A binder at this site on a DsrE/DsrF-like family protein from Eubacteriales faced a mixed chemical problem. Helices presented hydrophobic side chains, while adjoining loops carried hydroxyls and carboxylates, groups that are costly to bury without polar partners.

Target sequence: MELMKVVFHINEIDKWKTVLANTNNFIKDIGKENVKVEIVANGAAVLIFATSDQNKKNIEIDEISRLSTIGVKINLCKNSLIGFDINDTTLPEYTEVVPSAITKLVKLQMEGYAYIKP

Starting nanobody: EVQLLESGGGEVQPGGSLRLSCAASGFTGRTIGMSWYRQAPGKQREWVSEIYSNGYTRYAESVKGRFTISRDNAKNTLYLQMSSLRAEDTAVYYCAKLDLTSGGQYLEHWGQGTLVTVKP

Predicted structure:
């Protein structure tokens, strides 16, 4: 089976629950060995790692971490992190800081990733 | 050492308004954001609202449209304007401040709380 590749774009902190559910459903439908999944977060979506909202900390951060262990790449826009004063060194080790979310999204689409923004 | 002191709590009728204040002093590192929490008797403390250094704000669904968070950087003071108050808003309200240290660590600081009572 050829790899099915998807990039989820998120730019709102309150959309993480939906994106994570969609990611899980996709992996379940196709099988983790048959997919490549990346998430690209910019704007207020990067606040998931700095929010004081305890429900997001206790649920969504744990799910992001779990997905990273099965190969989902978590990309965070540097410009968005700077805009919220989020220091790269405080981010979980599984995250990748990219210079620009737009550039990353373009590169992934040029590599054959389907683009989905829920 | 960061110190947070809440004030402005009190007793109010349903439908009334209160403005809470949180005066911050001490540590002069980079403040990432400030927030309000509340704890009703016998309940777990719950997040109410947050404001970040760039002015971005968020609200719990239960208070959206009724509460407004703001800050005065010159006075180093956080506010929570509460309107259309309901009995379920009765709680001790806490101010919290998230700072980034020079060593690259986040530290969260808490106030002592101020009581808001909305009469039944």
């Amino acid at each position: 089976m050829e790899l099915m590749k998807v990039v989820f774009h998120i730019n709102e902190i309150d959309k993480w629950k939906t994106v994570l559910a969609n990611t899980n459903n996709f992996i379940k439908d196709i099988g983790k060995e048959n997919v490549k999944v990346e998430i690209v977060a910019n704007g207020a979506a990067v606040l998931i790692f700095a929010t004081s909202d305890q429900n997001k900390k206790n649920i969504e951060i744990d799910e992001i971490s779990r997905l990273s262990t099965i190969g989902v790449k978590i990309n965070l826009c540097k410009n968005s992190l700077i805009g919220f004063d989020i220091n790269d060194t405080t981010l979980p080790e599984y995250t990748e800081v990219v210079p620009s979310a737009i550039t990353k999204l373009v590169k992934l689409q040029m590599e054959g990733y389907a683009y989905i923004k829920p | 050492e960061v110190q947070l002191l809440e004030s402005g709590g009190g007793e109010v009728q349903p439908g009334g308004s209160l403005r809470l204040s949180c005066a911050a002093s001490g540590f002069t590192g980079r403040t990432i954001g400030m927030s309000w929490y509340r704890q009703a008797p016998g309940k777990q403390r719950e997040w109410v609202s947050e404001i970040y250094s760039n002015g971005y704000t968020r609200y719990a669904e239960s208070v959206k449209g009724r509460f407004t968070i703001s800050r005065d950087n010159a006075k180093n003071t956080l506010y929570l304007q509460m309107s259309s108050l309901r009995a379920e808003d009765t709680a001790v309200y806490y101010c919290a401040k998230l700072d980034l240290t020079s060593g690259g660590q986040y530290l969260e600081h808490w106030g002592q709380g101020t009581l808001v009572t909305v009469k039944p």

All structures and binding outcomes were computed by a model rather than measured. Each candidate was made from, and compared with, the best design so far, termed the incumbent. Mutated positions always belong to the binder.

## Candidate 1

The mutations were R to G at position 30, which lay against target D85, and R to T at position 58, which contacted target I13 and T51 and formed salt bridges with D14 and D53. The candidate ranked far worse. No reliable complex was modelled, possibly reflecting the loss of arginines near these acidic residues.

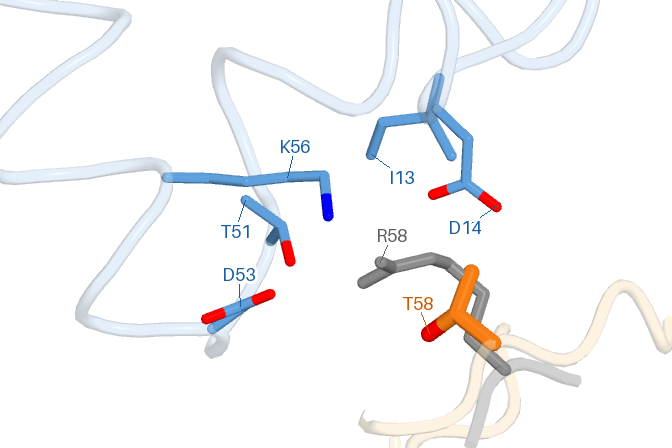
R to T at position 58 (old side chain gray, new orange), with target I13, D14, T51, D53 and K56 in blue. The close-ups each come from a single predicted structure, whose polar contacts are dashed; some don't hold up in repeat predictions, and the text doesn't count them.

## Candidate 2

This candidate combined I to V at position 32, R to L at position 58 and E to L at position 108. The isoleucine touched target D85, the salt-bridged arginine sat near like-charged target K56, and the glutamate grazed target S52 and K57. It outperformed the start in silico and became the incumbent. In a shifted pose, binder L58 met target I13, binder L108 met target S52, and the valine made only light contact. Replacing charges with nonpolar packing may have helped, although no mutation was isolated.

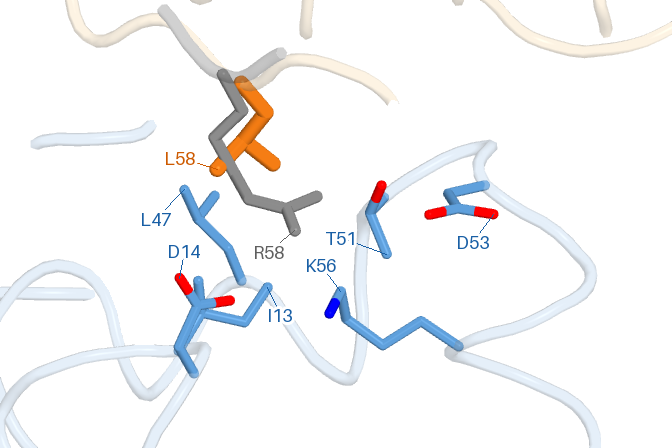
R to L at position 58, beside target I13, D14, D53 and K56.

## Candidate 3

Y to F at position 52 and Y to I at position 56 altered tyrosines covering target L47 and F84, while L to K at position 108 replaced a contact with target S52. The ranking was essentially unchanged, and the incumbent stayed. The lysine made no stable contact, but both hydrophobic replacements still reached target L47, perhaps explaining the tolerance.

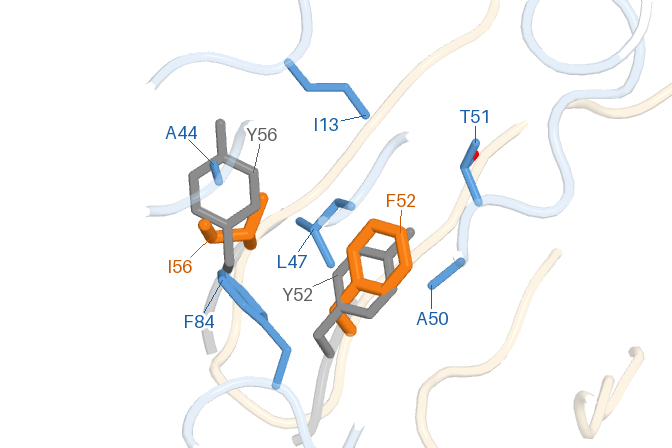
Y to F at position 52 and Y to I at position 56, near target L47 and F84.

## Candidate 4

L to T at position 107 changed a CDR3 residue lacking persistent target contact. The candidate underperformed severely in silico, yielding no dependable pose. Contacts did not explain this; the leucine may have supported the loop's conformation.

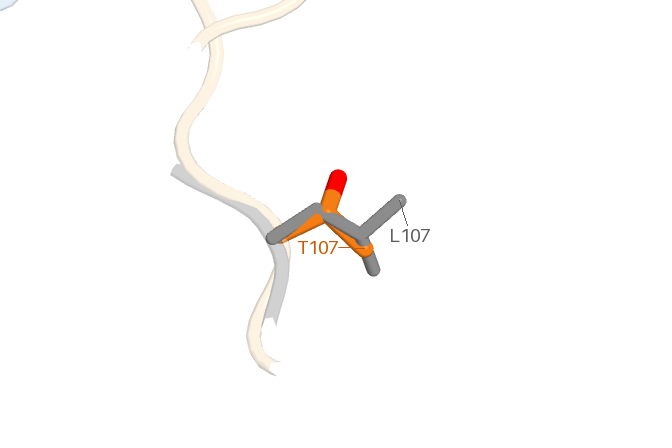
L to T at position 107, with no target residue nearby.

## Candidate 5

L to I at position 58, against target I13, accompanied G to S at position 33 and G to P at position 103, neither in steady contact. Binding was predicted to weaken. The isoleucine retained target I13, the serine stayed unengaged and the proline brushed target T89. The pose shifted, possibly through altered loop geometry.

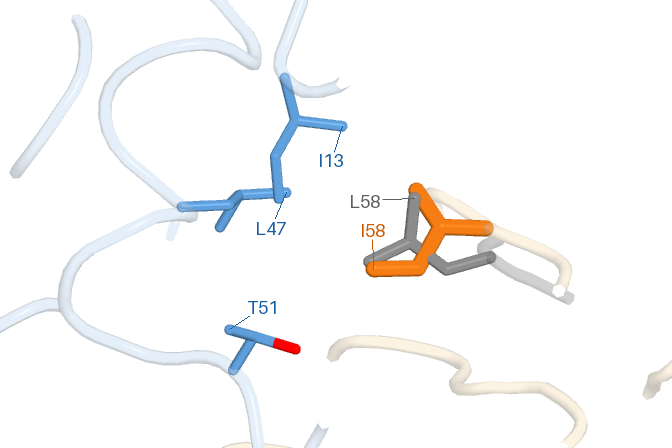
L to I at position 58, near target I13, L47 and T51.

## Candidate 6

The mutations were N to S at position 54, L to Y at position 100 and Y to L at position 106. The originals respectively hydrogen-bonded to the target G83 backbone, rested on target T90 and skimmed target S52, Q54 and K57. The combination ranked worse. The new tyrosine engaged target I86, N87 and T90 and the leucine grazed F49, perhaps too little to offset the lost G83 bond.

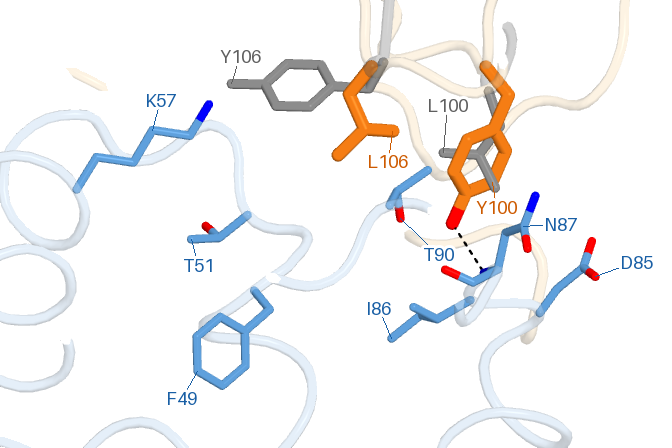
L to Y at position 100 and Y to L at position 106, near target F49, N87 and T90.

## Candidate 7

T to N at position 31, which grazed target D85, was paired with N to Y at position 54, which engaged target G83 and F84. The candidate ranked about level and was not retained. The tyrosine lay against target G83, and added packing nearby may have compensated for the missing hydrogen bond.

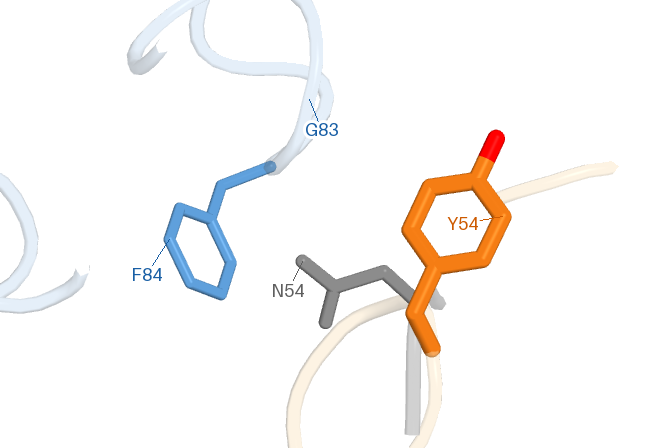
N to Y at position 54, beside target G83 and F84.

## Candidate 8

S to L at position 35 replaced a hydrogen-bond partner of target S52, and Y to Q at position 56 replaced a ring covering target A44, L47 and F84. Predicted binding weakened sharply, and no credible pose emerged. Crowding at the polar contact or lost hydrophobic coverage could have been responsible.

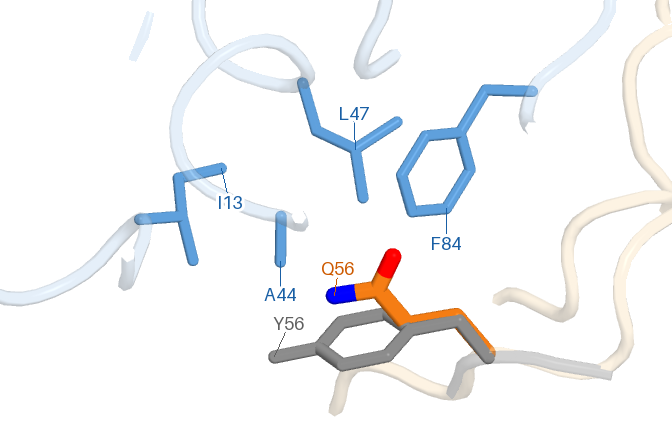
Y to Q at position 56, overlaid on the earlier pose near target A44, L47 and F84.

## Candidate 9

Y to R at position 52 and Y to K at position 56 exchanged both rings over target L47 and F84. This pair ranked far worse and gave no reliable complex. Given candidate 3, the patch probably favored nonpolar partners over charged ones.

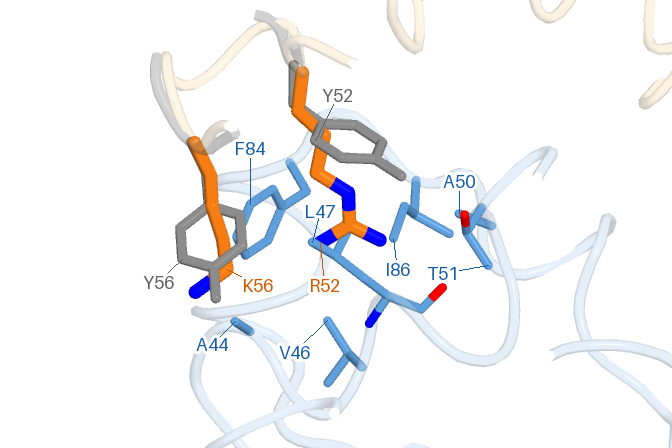
Y to R at position 52 and Y to K at position 56, overlaid on the earlier pose near target L47 and F84.

## Candidate 10

N to Y at position 54, the partner of target G83, recurred with Y to E at position 106, which lightly touched target S52, Q54 and K57. The candidate underperformed in silico. The G83 hydrogen bond vanished, while the glutamate hydrogen-bonded to target Q54 and formed a salt bridge with K57. These gains may not have repaid the cost of desolvating a carboxylate.

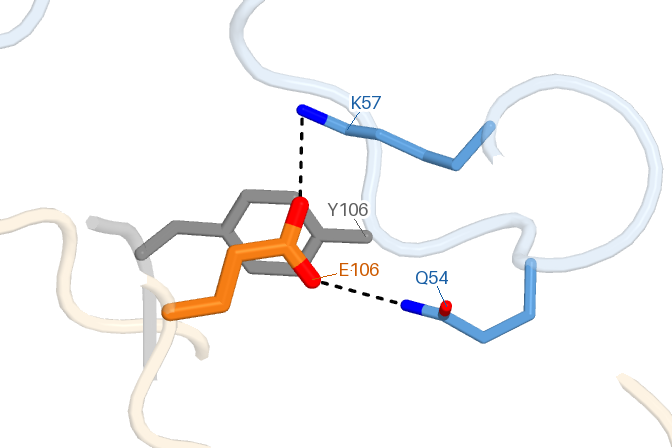
Y to E at position 106 near target Q54 and K57, with the old binder superposed on the new pose.

## Candidate 11

V to I at position 32, in glancing contact with target A50, F84 and D85, joined N to Y at position 54, beside target G83. The result ranked far worse, without a trustworthy pose. Each residue had been accommodated in another background, so their combined bulk may have been excessive.

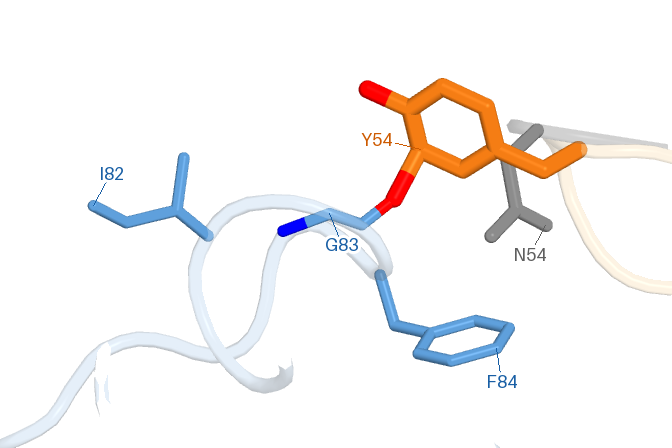
N to Y at position 54, near target I82, G83 and F84.

## Candidate 12

L to R at position 58 reverted the residue against target I13, and Q to T at position 105 changed one without stable contacts. Binding was predicted to weaken greatly, and the pose was uncertain. Repulsion from target K56 was conceivable, although the starting design had accommodated this arginine.

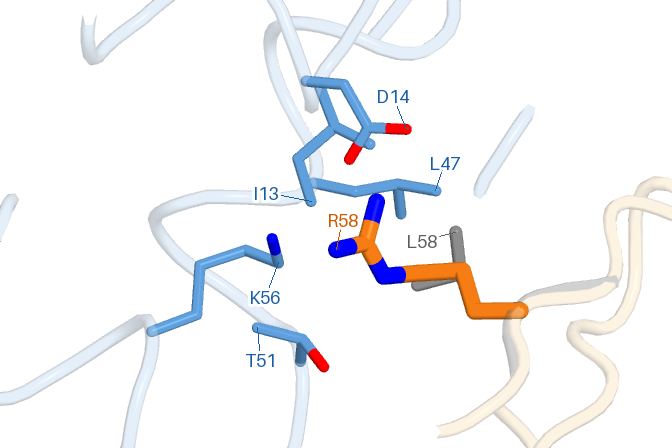
L to R at position 58, overlaid on the earlier pose near target I13, D14 and K56.

## Candidate 13

G to A at position 33 and S to R at position 102 changed residues that made no consistent target contact. The candidate ranked far better and became the incumbent. The alanine remained unengaged and the arginine only grazed target T89 and T90, while binder Y52 gained packing and a backbone hydrogen bond at target A50. These modest changes hardly explained the gain; alanine may have stiffened CDR1.

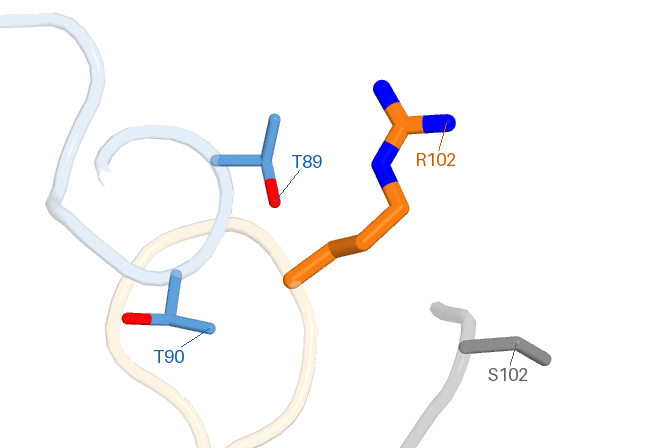
S to R at position 102 near target T89 and T90, with the old binder superposed on the new pose.

## Candidate 14

G to F at position 29 enlarged a CDR1 residue with no lasting target contact. It outperformed the incumbent in silico and was carried forward. The ring found no steady target partner, suggesting an indirect effect: binder R30 lost its salt bridge to target D85, while binder S53 gained hydrogen bonds to target D85 and the F84 backbone.

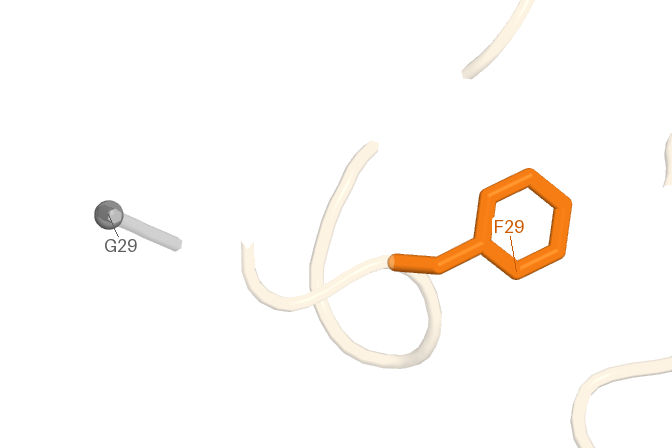
G to F at position 29, with the old binder superposed on the new pose and no target residue nearby.

## Candidate 15

R to S at position 102 and L to E at position 108 reverted residues that brushed target T89 and T90, and target S52, respectively. The candidate ranked worse. The serine grazed target T90 and the glutamate made no stable contact. Binder S35, Y37 and E50 lost hydrogen bonds to target T51 or S52, a plausible cause.

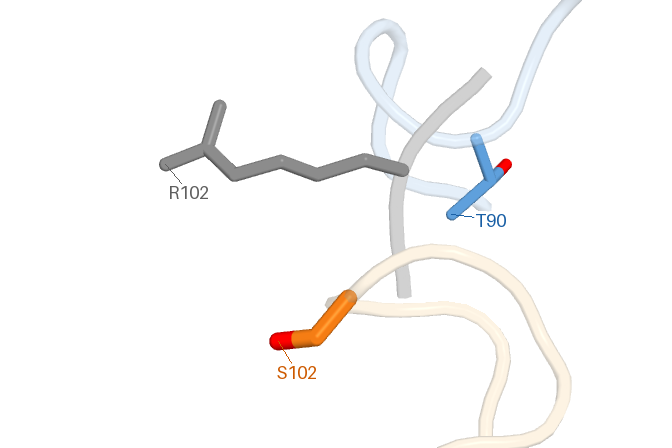
R to S at position 102 near target T90, with the old binder superposed on the new pose.

## Candidate 16

Y to Q at position 52, S to N at position 53 and L to T at position 98 were combined. The tyrosine contacted target L47, T51 and F84, the serine F84 and D85, and the leucine S52. The candidate underperformed markedly in silico. Target L47 and D85 remained engaged, but these positions lost F84 and T51 and scarcely reached S52, probably loosening the interface.

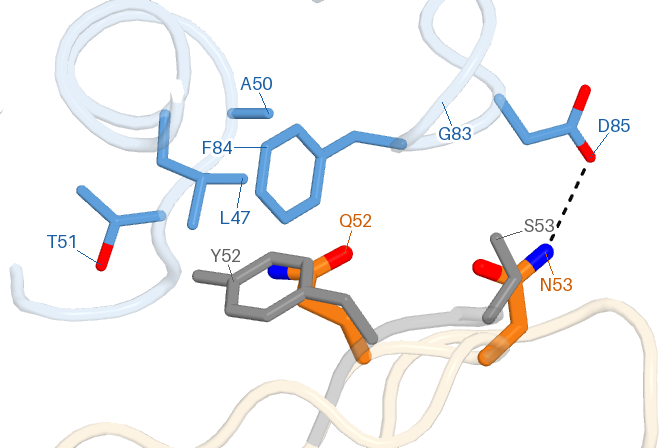
Y to Q at position 52 and S to N at position 53, near target L47, F84 and D85.

## Candidate 17

E to D at position 50 shortened a hydrogen-bond partner of target T51 and S52, and S to A at position 53 changed one of target F84 and D85. Predicted binding weakened substantially. The aspartate kept its bonds whereas the alanine lost contact, pointing to the missing hydroxyl without excluding an effect of the shorter acid.

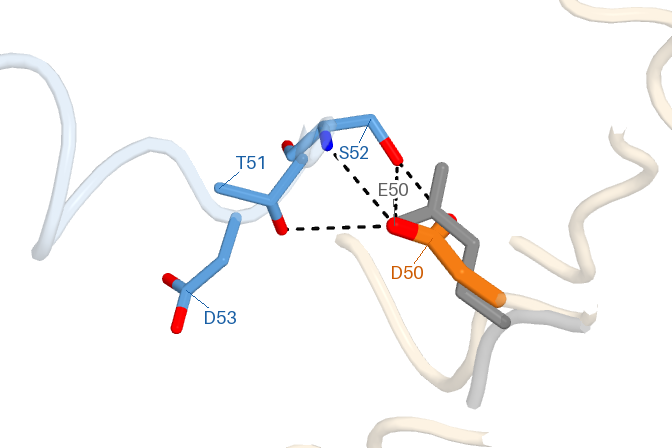
E to D at position 50, near target T51, S52 and D53.

## What the predictions favored

Candidate 14 was best overall and ranked far better than the start, carrying binder F29, V32, A33, L58, R102 and L108.

Final sequence: EVQLLESGGGEVQPGGSLRLSCAASGFTFRTVAMSWYRQAPGKQREWVSEIYSNGYTLYAESVKGRFTISRDNAKNTLYLQMSSLRAEDTAVYYCAKLDLTRGGQYLLHWGQGTLVTVKP

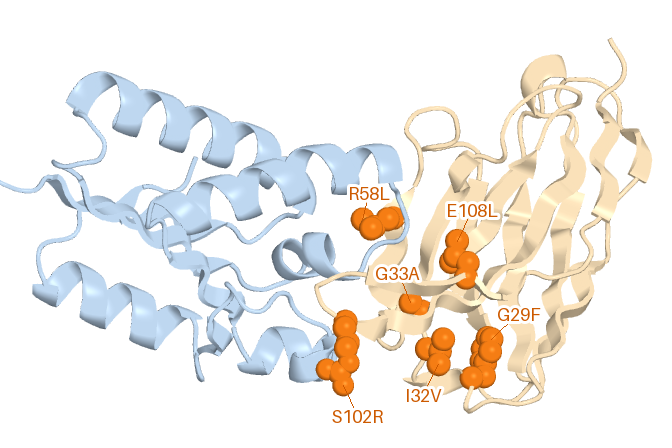
The final complex, with the target pale blue, the binder pale orange and side chains differing from the start as orange spheres.

The predictions favored hydrophobic side chains at binder positions 52 and 56 over target L47 and F84, and leucine at 58 against target I13. Polar partners flanked this patch: binder S35, Y37 and E50 for the target loop at T51 and S52, and binder S53 and N54 for target G83 to D85. In CDR3, binder L98, L100 and Y106 added packing, while G103 and G104 bonded to the target T90 backbone.

Binder F29, L107 and the pairing of A33 with R102 were also favored despite little direct contact. Changes to avoid, mostly judged in combination, included charged or amide side chains at 52 and 56, glutamate at 106 or 108, and replacement of the serines at 35 and 53.